# Shaping a nanobody against a HEPN domain protein

Our target is a HEPN domain-containing protein from Spirosomataceae. The site is almost entirely helical, mixing hydrophobic side chains with charged ones.

Target sequence: MEDQSENYKEEEIAYRVVRAAETLREAKALIAIEGWNGSANRLYYAAYYMVVALMIREGIKISSHDGAKHMLGLHFVETGRLDVRYSKIYGHLFNARQSGDYGTFIQYTPERILPLLEETEEFIAAIEQLLTN

Starting nanobody: QVQLQESGGGLVQAGGSLRLSCAASGSSLIFYDAGWYRQAPGKEREFVATIDGLGSTDYADSVKGRFTISRDNAKNTVYLQMNSLKPEDTAVYYCAVESVLGLPSREDYTYWGQGTQVTVSS

The two are predicted to dock like this:
Amino acid sequence: MEDQSENYKEEEIAYRVVRAAETLREAKALIAIEGWNGSANRLYYAAYYMVVALMIREGIKISSHDGAKHMLGLHFVETGRLDVRYSKIYGHLFNARQSGDYGTFIQYTPERILPLLEETEEFIAAIEQLLTN
Amino acid sequence: QVQLQESGGGLVQAGGSLRLSCAASGSSLIFYDAGWYRQAPGKEREFVATIDGLGSTDYADSVKGRFTISRDNAKNTVYLQMNSLKPEDTAVYYCAVESVLGLPSREDYTYWGQGTQVTVSS
Repeated sequence: MEDQSENYKEEEIAYRVVRAAETLREAKALIAIEGWNGSANRLYYAAYYMVVALMIREGIKISSHDGAKHMLGLHFVETGRLDVRYSKIYGHLFNARQSGDYGTFIQYTPERILPLLEETEEFIAAIEQLLTN
Repeated sequence: QVQLQESGGGLVQAGGSLRLSCAASGSSLIFYDAGWYRQAPGKEREFVATIDGLGSTDYADSVKGRFTISRDNAKNTVYLQMNSLKPEDTAVYYCAVESVLGLPSREDYTYWGQGTQVTVSS
């Protein structure tokens, strides 16, 4: 019973890591064809899947993107387990996921996306490190 | 950095069975695809079996139906069940893992164990 529950939990975490890896590859493919706004969306989801994996490992329930962002701050940033820099990166990615509002408040260019890719990979590495503890 | 330690090798009669284990430390196997490889004296290292992070497997033709790779992510261990062993299965067996994320901040994406000897006598 306890062993089966722990195995299920580990399988759910592994699935999210695979999804993150797939989604990061999608973001890079979009970057290669200059799909800047689309790549921003994929970068968010790659990071999101890693956050979901972390929440599953910690037993923290989330049911929304806002919830995931909130719980990351509450349980990891405020406790010092995750540097605040990474909360800032996640915030930028969180905003990137929204469908375009024709109001043009978010317009992604290579000058914005290429540094964001680097930051996303750093964020994912930081979550990976937390998951190995 | 992932460290891999194989165990379970040894001497066995043809037709017998062995179960190899590969215990990982330093990281979680949820971040890796895993595999078994073998090298007989004087030969190149050859693919035996792989298992991805979701449990999908692949095998060399020479071992299909006789060997089964499995993983237990909660125990951070990969296994190779070897049945119906033949003298030509005699080799050093290596566990290897490959990162599924492929992050540029990592120095290496692939890690190898030190190997365990399997000897099948006729």

Every structure and binding outcome here is computed, and none comes from an experiment. Numbering runs sequentially along each chain, without an antibody scheme. Each mutant is made from, and compared with, the best design so far, and only improvements carry forward.

## 1. L103K and P104R

We begin in CDR3, where Leu103 rests on target Glu121, Ile124 and Ala125, and Pro104 on target Glu121. With L103K and P104R, the nanobody is predicted to be a weaker binder. No reliable pose emerges, but two long, charged side chains may suit this partly hydrophobic patch poorly.

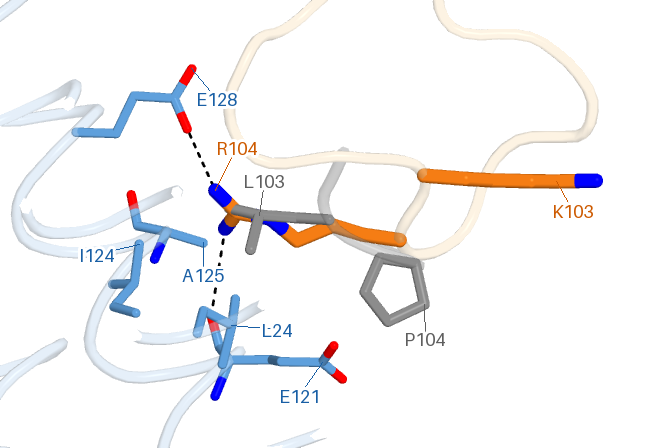
L103K and P104R near target Glu121 and Ile124, with old side chains gray, new ones orange and target residues blue. Dashes in these pictures mark polar contacts in a single prediction; the description keeps to bonds found in a majority of the models.

## 2. L103A and R106Y

L103A trims that same leucine, while R106Y replaces an arginine salt-bridged to target Glu128. The expected effect is much weaker binding. The pose is uncertain, and either lost packing or lost charge could be responsible.

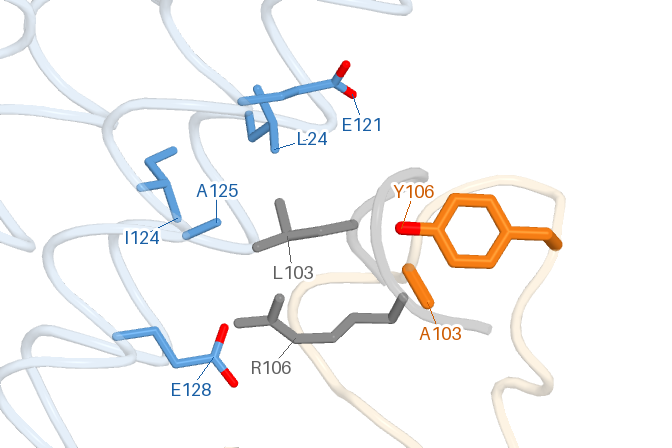
L103A and R106Y near target Ile124 and Glu128.

## 3. R106S and Y109N

R106S replaces the bridging arginine, and Y109N a CDR3 tyrosine with no stable target contact. For predicted binding, the pair is roughly neutral, so we keep the starting design. Neither new residue holds a contact. The salt bridge seems dispensable, casting suspicion on L103A in mutant 2.

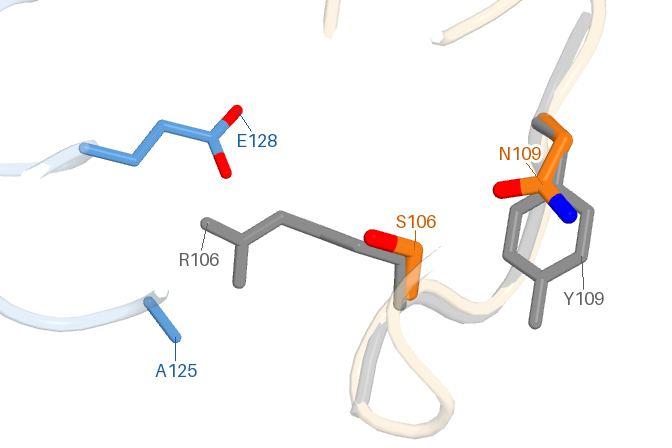
R106S and Y109N with target Ala125 and Glu128.

## 4. I30V and P104A

I30V shortens a CDR1 residue lying on target Ile13 and Ala14, and P104A replaces the proline against target Glu121. The target is predicted to find this a tighter partner, and we keep both swaps. Val30 retains its contacts, while Ala104 makes a backbone hydrogen bond to Glu121. Unlike proline, alanine has an amide hydrogen to donate, which may help, though neither swap is tested alone.

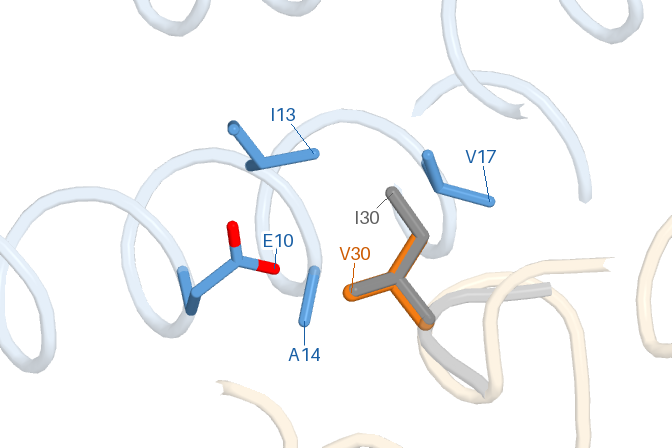
I30V beside target Ile13 and Ala14.

## 5. G53L and L101I

G53L enlarges a CDR2 glycine that grazes target Ala14. L101I reshapes a CDR3 leucine nestled against target Ala21, Met50, Ile124 and Glu128. The computed outcome is a large loss of binding, with no dependable pose. Crowding at binder position 53 is one possible cause.

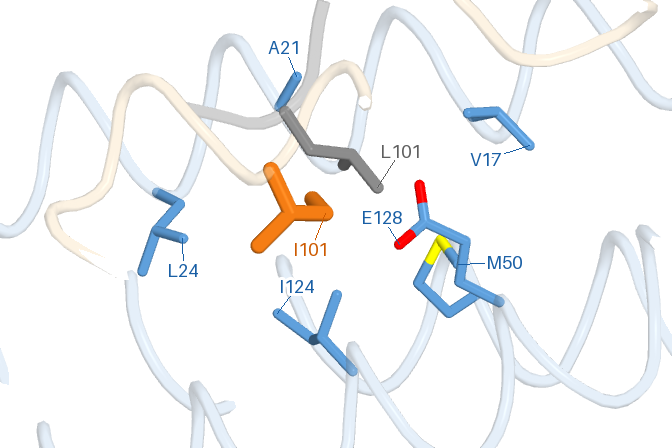
L101I among target Ala21, Met50 and Ile124.

## 6. F31L and L103I

F31L replaces a CDR1 ring touching target Val17, Glu128 and Leu131, and L103I alters the leucine over target Ile124. This mutant is a far weaker predicted binder. Leu31 loses Leu131 and Ile103 loses Ile124, although binder Leu101 gains Val17. Thinner hydrophobic packing at either swapped position could explain it.

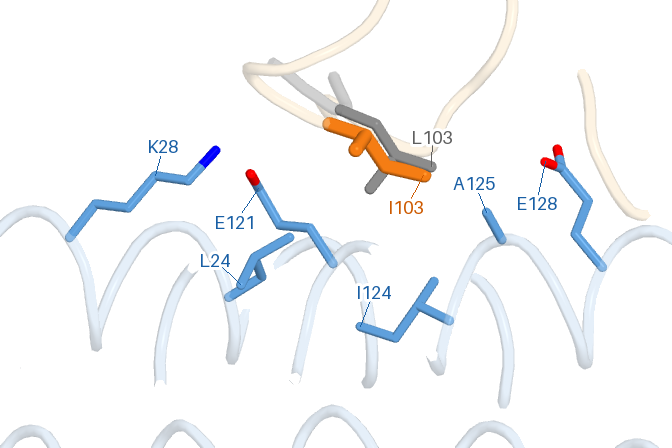
L103I near target Glu121, Ile124 and Ala125.

## 7. S27T, S28N, F31G and L101F

S27T and S28N change CDR1 serines that brush target Thr132. F31G removes the ring on target Val17, and L101F replaces the leucine on target Met50. Binding is expected to get much weaker. Without a trustworthy pose, we can only suspect a gap at binder position 31 or crowding at 101.

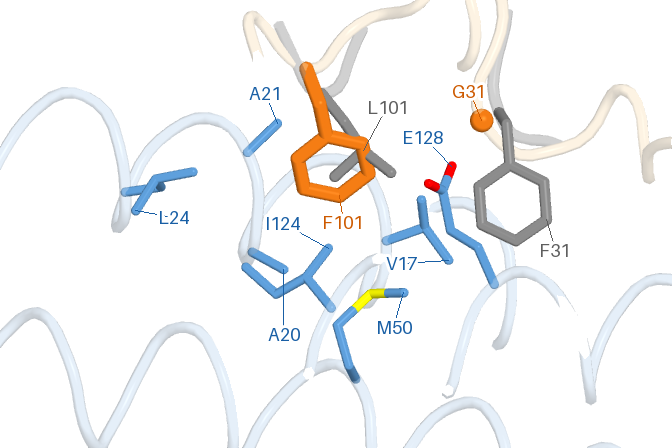
L101F and F31G near target Val17, Met50 and Glu128.

## 8. G26D and V100R

G26D changes a CDR1 glycine skimming target Thr132, and V100R a CDR3 valine on target Ala21. For modelled binding, the pair is highly detrimental. Asp26 still skims Thr132, and Arg100 lies against target Val18 and Ala21. Placing a charge on that nonpolar surface may be costly.

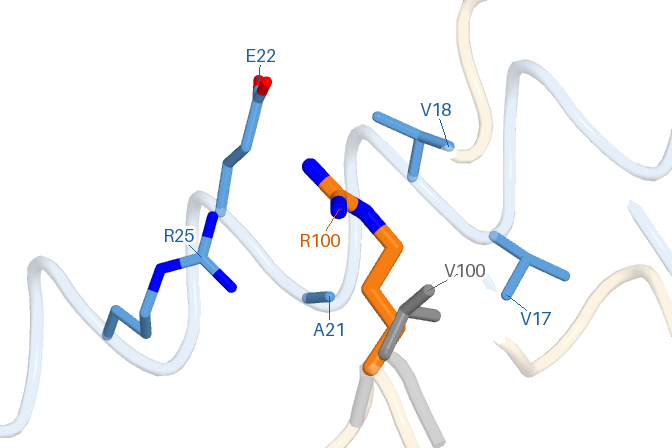
V100R beside target Val18 and Ala21.

## 9. S27D and L54Y

S27D alters a serine lightly touching target Glu128 and Thr132, and L54Y a CDR2 leucine on target Tyr15 and Val18. The target is predicted to find this a much looser partner. The pose is unresolved, but Glu128 might repel the aspartate, or the tyrosine might fit poorly.

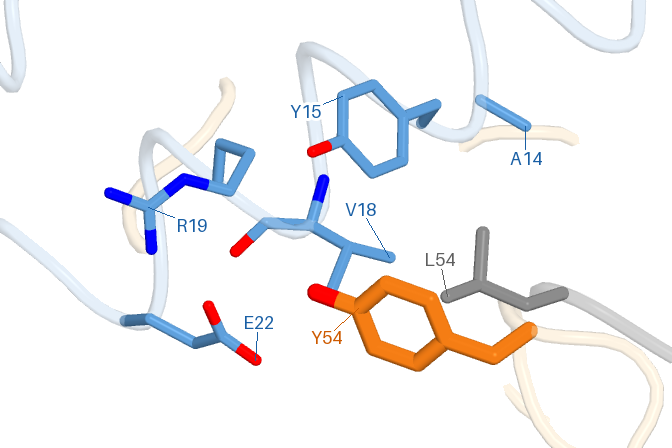
L54Y, overlaid on the earlier design's pose, near target Tyr15 and Val18.

## 10. F31L, V100L, L101T and L103F

Now F31L, V100L, L101T and L103F rework the hydrophobic residues that together cover target Val17, Ala21, Met50 and Ile124. The predicted outcome is a large loss of binding. With no reliable pose, we cannot apportion the blame.

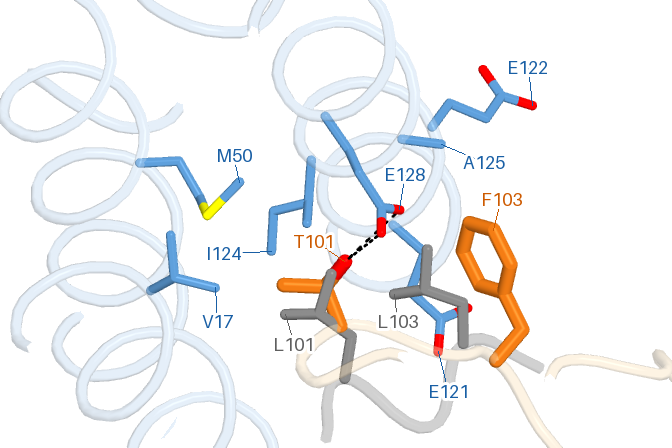
L101T and L103F near target Met50, Glu121 and Ile124.

## 11. F31L, L101I, G102K and R106H

F31L and L101I revisit the residues on target Val17 and Met50, respectively. G102K changes a glycine whose backbone hydrogen-bonds to target Lys28, and R106H the arginine paired with target Glu128. This mutant is a stronger predicted binder, and all four swaps stay.

Leu31 loses target Leu131, Ile101 trades Glu128 for Val17, Lys102 keeps the backbone bond, and His106 hydrogen-bonds to Glu128. Binder Ser27, Asn73 and Lys75 gain target Thr132, Glu10 and Glu2, respectively, while Val100 leaves target Ala21. F31L and L101I both appeared in losing mutants, so their company probably matters.

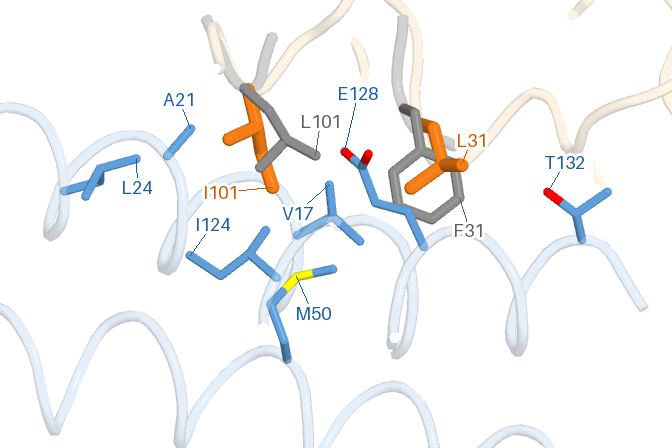
L101I and F31L near target Val17, Met50 and Glu128.

## 12. G53A and S99R

G53A adds a methyl where glycine grazes target Glu11 and Ala14, and S99R replaces a CDR3 serine without lasting contacts. The expected effect is stronger binding, and both carry forward. Ala53 brushes target Ala14 and Val18, and Arg99 just reaches target Glu128, while binder Ser27, Lys75 and Lys102 lose contacts. These contacts hardly explain the gain, though space filling or charge attraction might contribute.

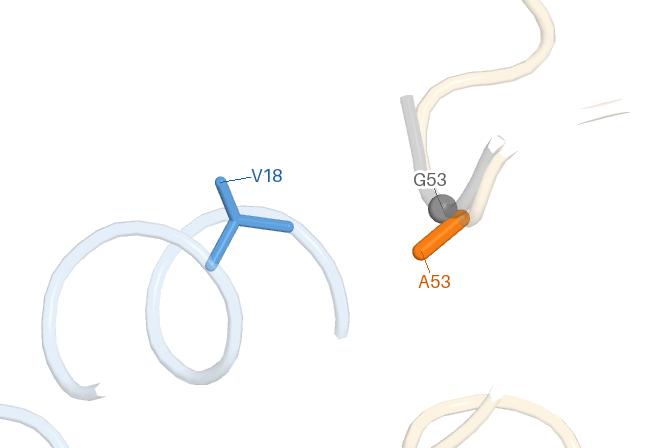
G53A beside target Val18.

## 13. L54M and I101L

L54M changes the leucine on target Tyr15 and Val18, and I101L the isoleucine on target Val17, Ala21, Met50 and Ile124. For predicted binding, this is very detrimental. The pose shifts: Met54 trades Val18 for target Ala14, Leu101 adds target Glu128, Leu31 repacks, and Val30 leaves target Ile13 and Ala14. Either swap may be displacing CDR1.

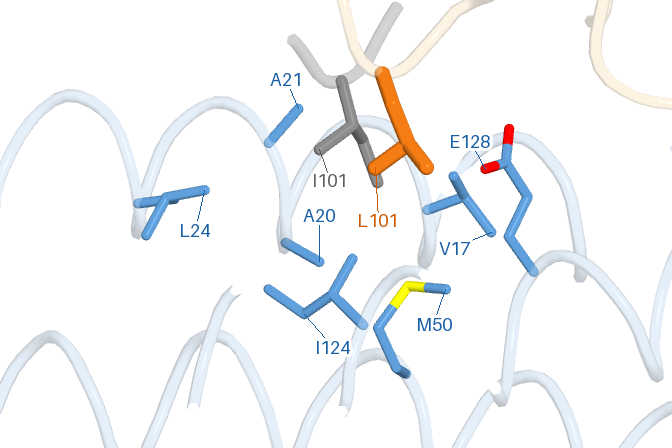
I101L among target Val17, Met50 and Glu128.

## 14. L54V and L103S

L54V and L103S shorten the leucines on target Tyr15 and Ile124, respectively. We expect a far looser partner for the target. Val54 keeps only target Val18, and Ser103 only target Glu121. New hydrogen bonds from binder Lys102 and Ser105 apparently cannot replace the hydrophobic packing.

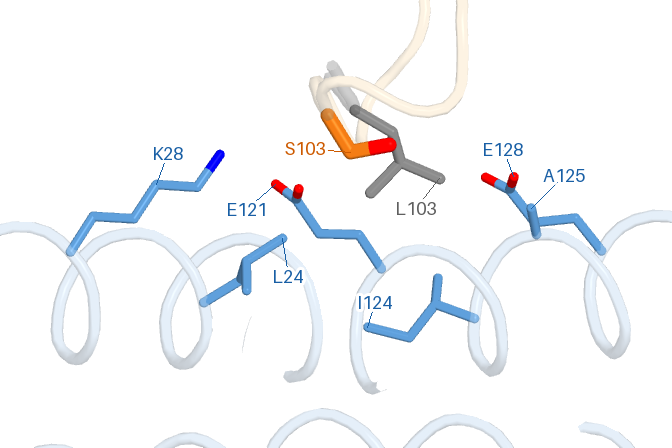
L103S near target Glu121, Ile124 and Ala125.

## 15. D33N, V100I, I101L and A104P

D33N changes a CDR1 residue with no persistent contact, and V100I a valine now on target Val17 and Val18. I101L alters the isoleucine on target Met50, and A104P the alanine bonded to target Glu121. The computed outcome is a large loss of binding. Asn33 and Ile100 behave like their predecessors, but Pro104 loses the hydrogen bond. Again Leu101 adds target Glu128 while binder Val30 disengages, hinting that leucine disturbs CDR1 in this background.

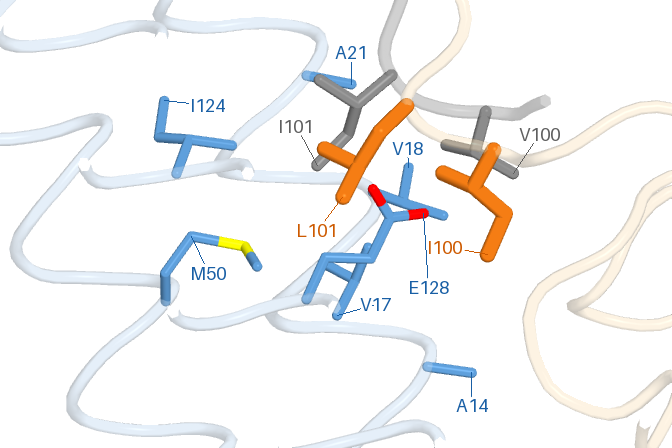
I101L and V100I near target Val17, Val18 and Met50.

## 16. A53I and I101V

A53I enlarges the alanine brushing target Ala14 and Val18, while I101V shortens the isoleucine reaching target Met50 and Ile124. This is a much weaker predicted binder. Ile53 presses on target Ala14, Val17 and Val18, but Val101 keeps only target Ala21, and binder Val30 and Asn73 lose their contacts. Valine may be too short, or Ile53 may wedge the surfaces apart.

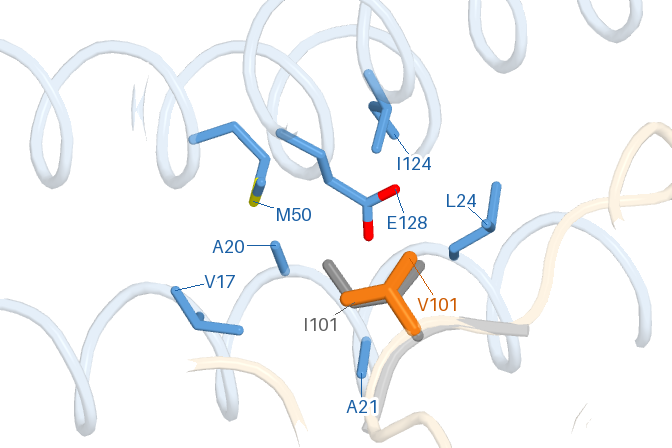
I101V near target Ala21, Met50 and Ile124.

## 17. V30Y and L31W

V30Y enlarges the valine on target Ile13 and Ala14, and L31W the leucine on target Val17 and Glu128. Modelled binding gets much weaker. Yet Tyr30 adds target Glu10 and a hydrogen bond to target Leu131's backbone, Trp31 adds target Met50 and Leu131, and binder Arg99 salt-bridges Glu128. The contacts do not explain this loss.

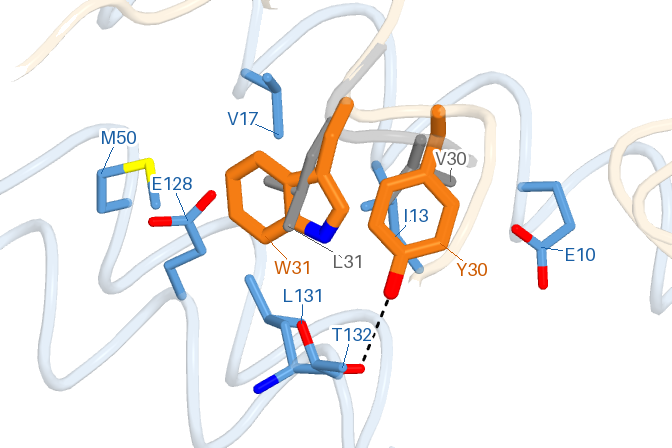
V30Y and L31W near target Ile13, Val17 and Leu131.

## What this target wants

Our best design is mutant 12, predicted to bind far better than the start. It carries I30V, F31L, G53A, S99R, L101I, G102K, P104A and R106H.

Final sequence: QVQLQESGGGLVQAGGSLRLSCAASGSSLVLYDAGWYRQAPGKEREFVATIDALGSTDYADSVKGRFTISRDNAKNTVYLQMNSLKPEDTAVYYCAVERVIKLASHEDYTYWGQGTQVTVSS

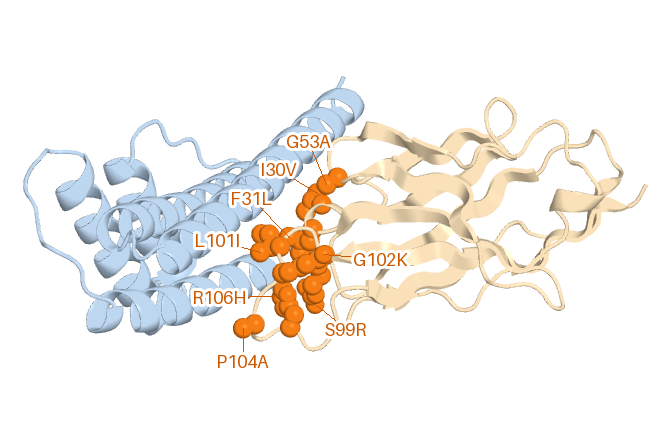
The final complex, with the target pale blue, the binder pale orange and side chains changed from the start as orange spheres.

The predictions favor medium-sized aliphatic side chains across the interface. In CDR1, Val30 covers target Ile13 and Ala14, and Leu31 target Val17 and Glu128. In CDR2, Leu54 covers target Tyr15 and Val18. In CDR3, Val100 meets target Val17 and Val18, Ile101 reaches target Met50 and Ile124, and Leu103 lies across target Glu121, Ile124 and Ala125.

Around that core, they favor a small residue at binder position 53, and a backbone at 104 that can hydrogen-bond to target Glu121. Binder His106 hydrogen-bonds to target Glu128, where a salt bridge appears optional.

They disfavor replacing binder Leu54 or Leu103, adding bulk at 53, putting arginine at 100, shortening 101, or installing large aromatics at both 30 and 31. Because the swaps always come in groups, each preference remains an inference, but a good fit appears to matter more than extra contacts.